Antibody Fv variants against a cupin 2 barrel protein

A surface that mixes acidic and basic side chains with exposed backbone poses an awkward chemical problem: a binder must replace the water around these groups with suitable partners, with little hydrophobic surface to help. The site considered here, on a cupin 2 conserved barrel domain-containing protein from Actinomycetes, was of this kind. All structures and outcomes below were predicted by computation, and none was measured.

Target sequence: MTTNNLYTLADRLLEQAREARAGRASETVRGHGDRLRETVIALLAGQALNDHESPGEATLQVLRGEVRLTVPAGPDGTGGGEAALVAGDRTDIPPMRHGLSADTDAVVLLTVAL

Starting Fv: VH: QVQLQESGPGLVKPSETLSLTCTVSGFSAKNYMIHWVRQAPGKGLEWLGVIFTNGSTSYNTPFTSRLTISVDTSKNQFSLKLSSVTAADTAVYYCARMGKGSLDHWGQGTLVTVSS VL: EIVLTQSPDFQSVTPKEKVTITCRASQSVYGQLHWYQQKPDQSPKLLIKHATYLQSGIPSRFSGSGSGTDFTLTINSLEAEDAATYYCQQSYTRLLTFGQGTKLEIK

HC and LC mark the binder's heavy and light chains, and residues without either label belong to the target. Numbering is sequential along each chain and follows no antibody scheme.

In the starting model, CDR-L2 lay against the target helix bearing R18 and E19, while CDR-H3 met loop residues A20, R21 and A45. CDR-H2 and CDR-L3 faced a charged patch made of E66, R68, E82 and D103. Each variant was built on and compared with the best design so far, called the reference.

1. Y to G at LC position 30 removed a CDR-L1 ring that only grazed R64. Judged against the reference, the mutation conferred essentially no change in predicted binding, and it was not kept. The glycine had no lasting contact, and HC K100 stopped packing against R21. The ring's light touch apparently contributed little in this setting.

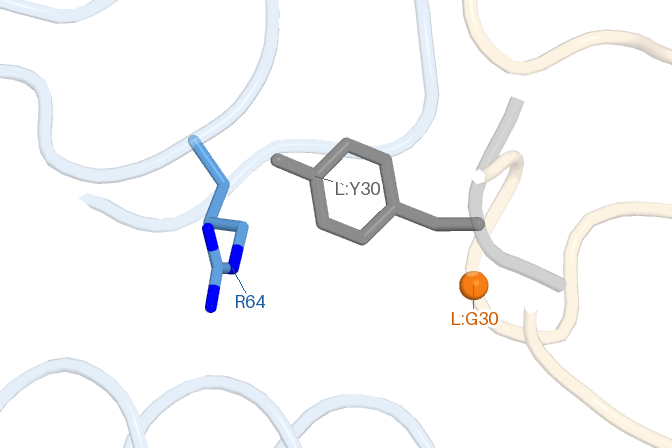
Y to G at LC position 30 beside R64, with the old side chain in gray, the new residue in orange and the target in blue. These views use one predicted model apiece and draw its polar contacts as dashes; the text goes by what most predictions agree on, which may be fewer bonds.

2. Q to K at LC position 32 was combined with R to D at LC position 94. The CDR-L1 glutamine had rested against D105, and the CDR-L3 arginine had formed salt bridges with E66 and D103, despite the positive R68 nearby. This form of the binder was predicted to grip the target far less tightly and was dropped. No reliable bound arrangement emerged. An aspartate facing two carboxylates would plausibly turn attraction into repulsion, although the paired mutations could not be weighed separately.

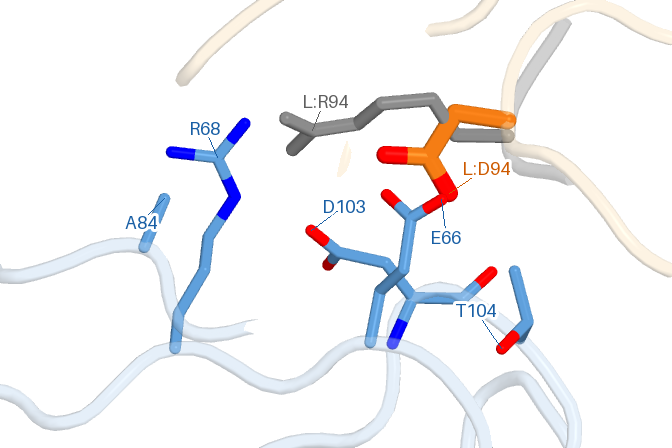
R to D at LC position 94, overlaid on the reference pose with E66, R68 and D103.

3. G to K at LC position 31 placed a long, basic side chain where CDR-L1 had a glycine with no regular target contact. Predicted binding after the mutation improved, and the variant became the reference. LC K31 packed against R18, and LC Y53 gained a hydrogen bond to E15. Lysine and arginine are both positive, so the benefit may have come from contact between their hydrocarbon segments and a better seating of the LC on the helix.

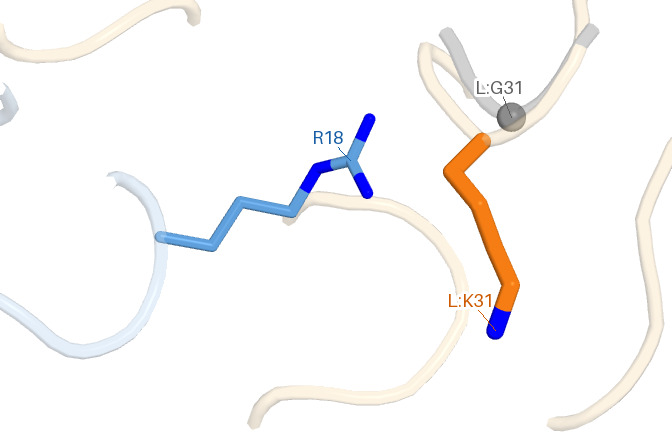
G to K at LC position 31, shown with R18.

4. K to F at HC position 100 replaced a CDR-H3 lysine that hydrogen-bonded to the R21 backbone and lay against R21 and G23. In the model, this appeared to leave the binder much worse at binding the target, so the lysine stayed. The complex could not be placed with confidence. A phenyl ring cannot donate a hydrogen bond, and it may also have fitted poorly in a space occupied by a slender, flexible chain.

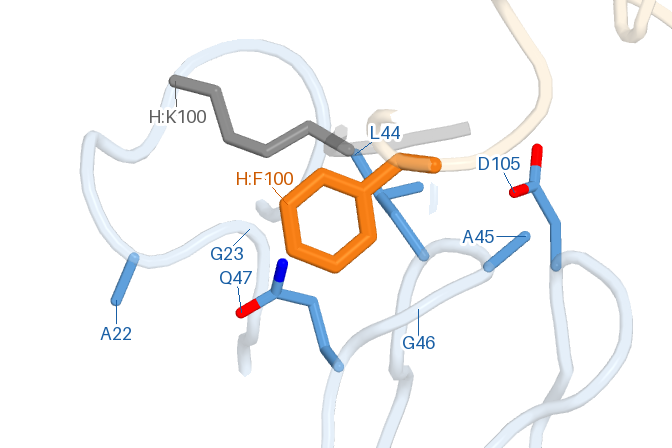
K to F at HC position 100, overlaid on the reference pose near G23, L44 and A45.

5. Q to H at LC position 55 altered a CDR-L2 residue with no persistent target contact. Relative to the reference, it conferred about the same computed binding and was not carried forward. The histidine also stayed clear of the target, which probably explained the indifference. Elsewhere, LC R94 lost its packing against E66 at no evident cost.

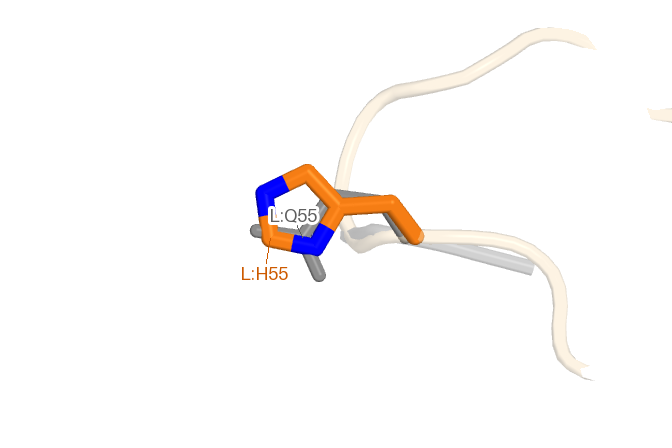
Q to H at LC position 55, with no target residue near enough to draw.

6. G to D at HC position 101 came with R to S at LC position 94. The CDR-H3 glycine had shared a backbone-to-backbone hydrogen bond with A45, while the arginine had leaned on E66 and paired with the charges of E66 and D103. The double mutant was expected to hold the target far more weakly and was set aside. Its bound position was uncertain. Crowding at the backbone contact, loss of the salt bridges, or both could have been responsible.

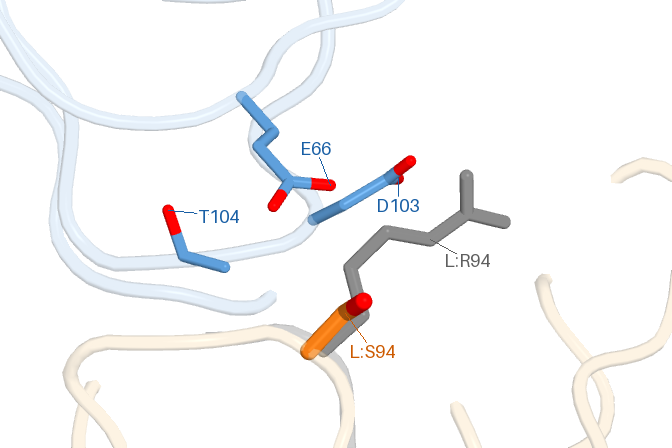
R to S at LC position 94, overlaid on the reference pose with E66, D103 and T104.

7. T to D at HC position 53 was paired with Y to G at LC position 30. The CDR-H2 threonine had no stable contact, and the tyrosine brushed R64. Modelled binding after these mutations was greatly reduced, and neither was adopted here. There was no dependable pose to inspect, and the old contacts did not explain the loss. The neutral result of variant 1 cast suspicion on the new aspartate, but that comparison involved an earlier reference.

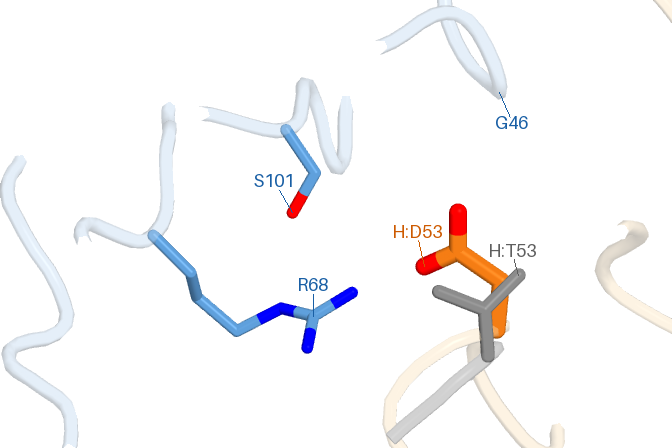
T to D at HC position 53, overlaid on the reference pose with G46, R68 and S101.

8. Y to W at LC position 53 changed a CDR-L2 tyrosine that hydrogen-bonded to E15 and E19 and packed along E15, R18 and E19. In the model, the mutation appeared to leave the binder far worse at binding, and it was rejected. No trustworthy contacts could be assigned. Tryptophan is aromatic too, but its larger ring and differently placed donor probably could not reproduce the fit of a phenol against the two glutamates.

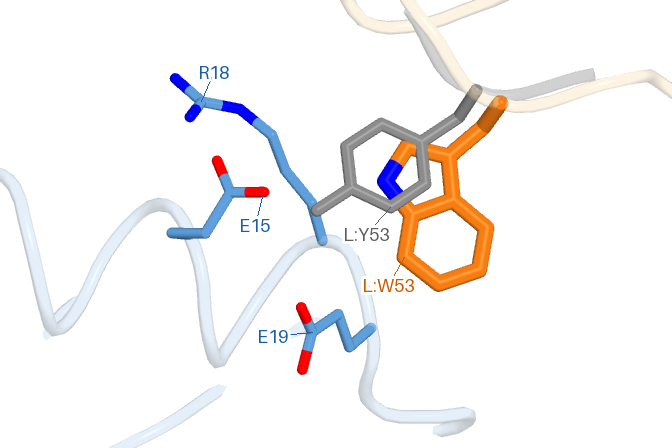
Y to W at LC position 53, shown with E15, R18 and E19.

9. G to Y at HC position 99 added a ring to a CDR-H3 residue that had only skimmed A45. Judged against the reference, it conferred improved predicted binding and was carried forward. The tyrosine made just glancing contacts with R21, A45 and Q47, too little to explain the gain clearly. Replacing a flexible glycine may have steadied the loop that presented HC K100 and HC G101.

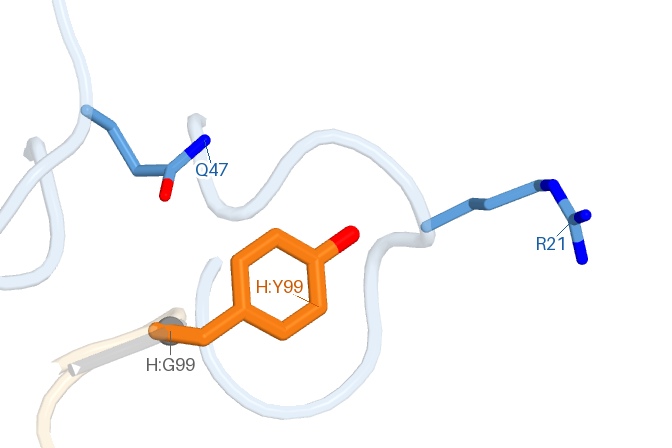
G to Y at HC position 99, shown with R21 and Q47.

10. N to H at HC position 54 accompanied Y to G at LC position 30. In the current reference, the CDR-H2 asparagine packed against and hydrogen-bonded to E82, and the tyrosine did the same with R64. This form was predicted to grip the target more tightly and became the reference. HC H54 lay against R68 and hydrogen-bonded to both R68 and D103, whereas LC G30 made no sustained contact. LC K31 exchanged its packing against R18 for a salt bridge with E15, LC R94 gained packing against D103, and HC M98 lost its packing against A45. Histidine can both donate and accept hydrogen bonds, which may have suited this mixed-charge patch, but the gain could not be assigned to either mutation alone.

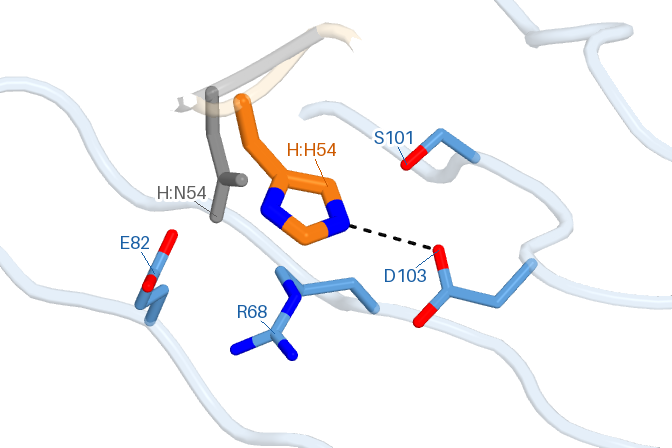
N to H at HC position 54, shown with R68, E82, S101 and D103.

11. G to I at HC position 101 put a branched side chain on the residue whose backbone bonded to that of A45. Computed binding after the mutation fell sharply, and the glycine was retained. The model found no convincing way to seat the binder. A hydrogen bond between two backbones requires a close approach, which isoleucine probably obstructed.

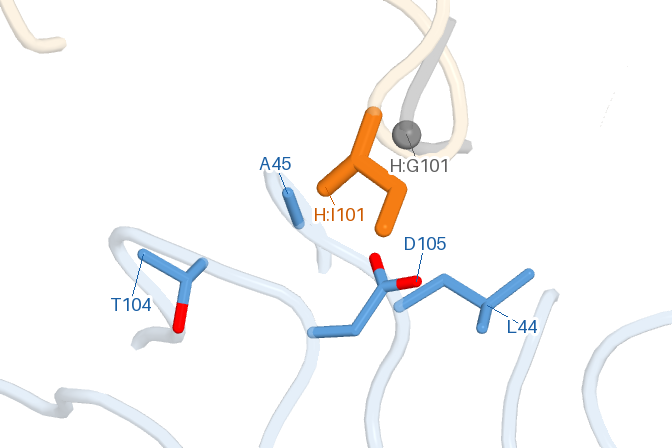
G to I at HC position 101, overlaid on the reference pose with L44, A45, T104 and D105.

12. H to Y at LC position 50 enlarged a CDR-L2 residue that sat against R18 and L44. In the model, this appeared to leave the binder worse at binding, and the reference stood. The tyrosine kept both contacts and added packing and a hydrogen bond with D105. However, LC K31 lost its salt bridge with E15, and LC Y53 no longer packed against R18. The larger ring seemed to gain its own contacts at the expense of more useful ones along the helix.

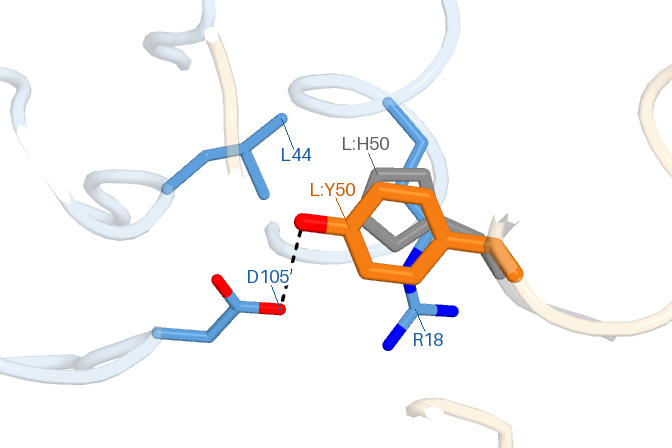
H to Y at LC position 50, shown with R18, L44 and D105.

13. G to Y at HC position 101 introduced an aromatic residue at the backbone contact with A45. Compared with the reference, it conferred greatly diminished predicted binding and was discarded. No bound geometry was well supported. Together with variant 11, this suggested that the position lacked room for a bulky side chain or needed a backbone shape that glycine adopts most easily.

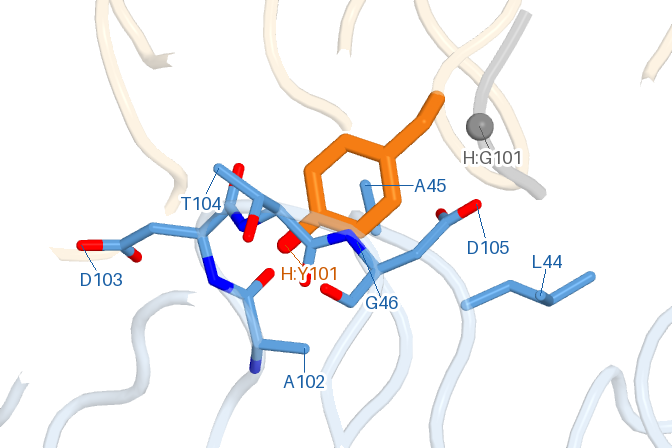
G to Y at HC position 101, overlaid on the reference pose near L44, A45, D103 and D105.

14. K to L at HC position 100 exchanged the lysine, now bonded to the R21 backbone and resting against G23 and L44, for an uncharged aliphatic residue. The leucine form was predicted to grip the target much less tightly and was not kept. Its placement remained unresolved. Since phenylalanine had fared similarly, hydrophobic packing seemed unable to substitute for the reach and charged, hydrogen-bonding tip of lysine.

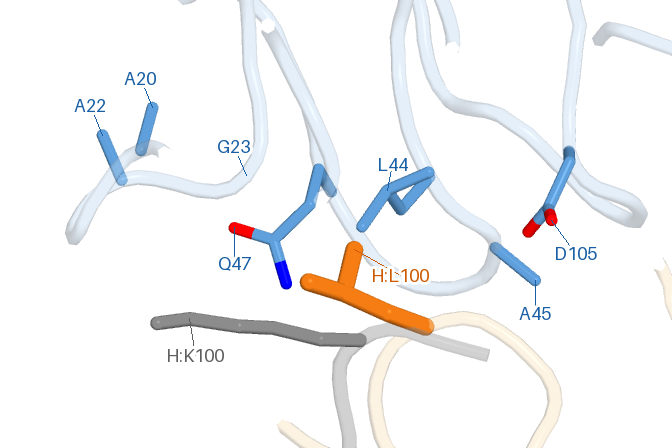
K to L at HC position 100, overlaid on the reference pose near A20, G23 and L44.

15. K to F at HC position 100 was joined by Y to E at LC position 53. The lysine had engaged the R21 backbone, G23 and L44, and the tyrosine had engaged E15, R18 and E19. Expected binding after the pair was severely reduced, leaving the reference unchanged. The model offered no credible complex. The HC mutation had been very damaging alone in variant 4, so the glutamate's share was unknown, though repulsion from E15 and E19 was plausible.

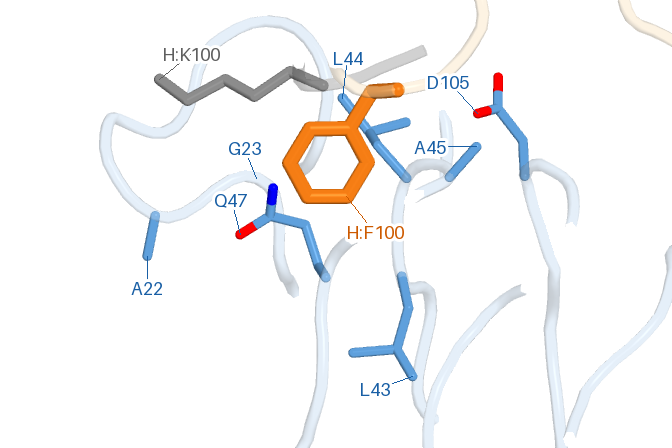
K to F at HC position 100, overlaid on the reference pose near G23, L43, L44 and A45.

16. Y to D at LC position 53 substituted a short acid for the ring that lay along E15, R18 and E19 and hydrogen-bonded to both glutamates. In the model, the binder appeared far worse at binding, so the tyrosine remained. The aspartate scarcely reached R18, LC K31 lost its salt bridge with E15, and LC H50 lost its packing against L44. Charge repulsion may have contributed, but neutral tryptophan had also fared badly, pointing to a need for tyrosine's particular shape and hydroxyl.

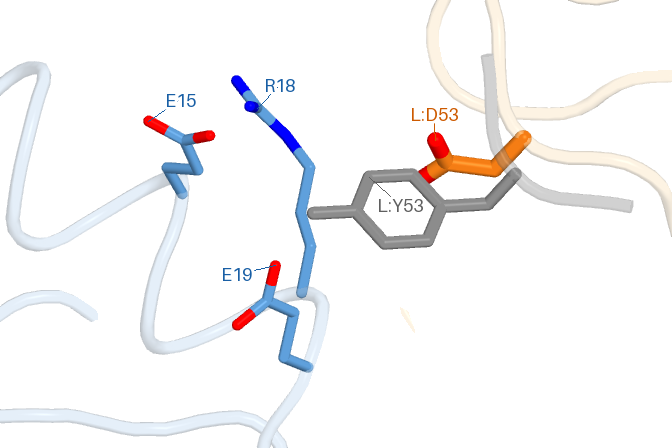
Y to D at LC position 53, shown with E15, R18 and E19.

17. Y to F at HC position 99 removed the hydroxyl from a ring in marginal contact with R21. Judged against the reference, it conferred no appreciable change in predicted binding, and the tyrosine was kept. The phenylalanine only brushed Q47. The hydroxyl therefore seemed dispensable, and the gain in variant 9 more likely came from adding a ring or simply from replacing glycine.

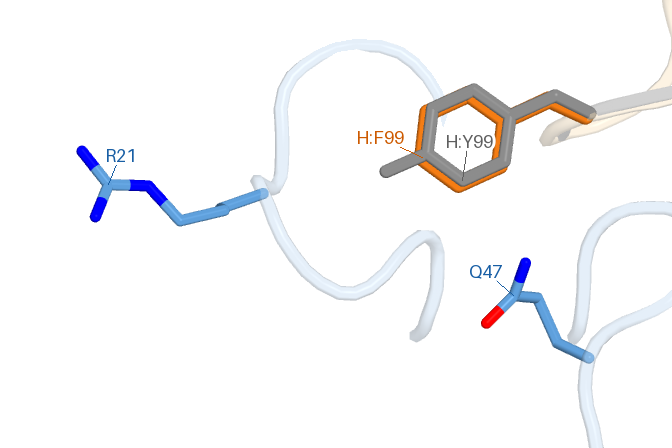
Y to F at HC position 99, shown with R21 and Q47.

The best design overall was variant 10. It carried N to H at HC position 54, G to Y at HC position 99, Y to G at LC position 30 and G to K at LC position 31. Its predicted binding was far better than that of the starting Fv, and its interface was modelled with confidence.

Final Fv: VH: QVQLQESGPGLVKPSETLSLTCTVSGFSAKNYMIHWVRQAPGKGLEWLGVIFTHGSTSYNTPFTSRLTISVDTSKNQFSLKLSSVTAADTAVYYCARMYKGSLDHWGQGTLVTVSS VL: EIVLTQSPDFQSVTPKEKVTITCRASQSVGKQLHWYQQKPDQSPKLLIKHATYLQSGIPSRFSGSGSGTDFTLTINSLEAEDAATYYCQQSYTRLLTFGQGTKLEIK

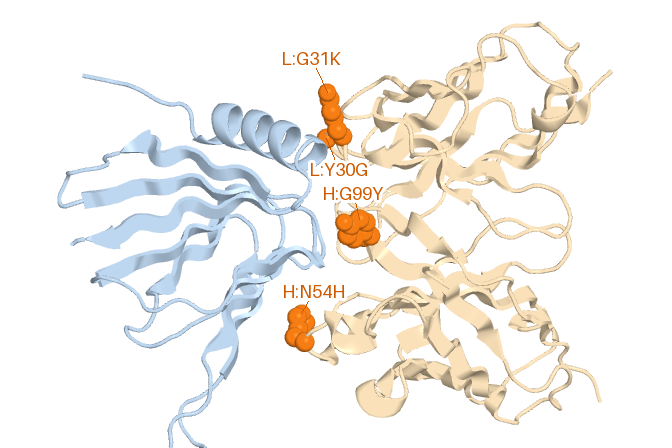
The whole final complex, with the target in pale blue, the binder in pale orange and the side chains that differ from the start as orange spheres.

At the target's loops, the predictions favored lysine at HC 100 to reach the R21 backbone and glycine at HC 101 to approach A45, preceded by either tyrosine or phenylalanine at HC 99. Along the helix, they favored tyrosine at LC 53 to bond with E15 and E19, lysine at LC 31 near E15, and a compact histidine at LC 50 against R18 and L44. At the charged patch, they favored arginine at LC 94 opposite E66 and D103, and histidine at HC 54 bridging R68 and D103, though both preferences rested on paired mutations. The changes they argued against were bulk at HC 101, hydrophobic replacements at HC 100, an acid or a larger ring at LC 53, and added contacts that cost neighboring residues their hold on the helix.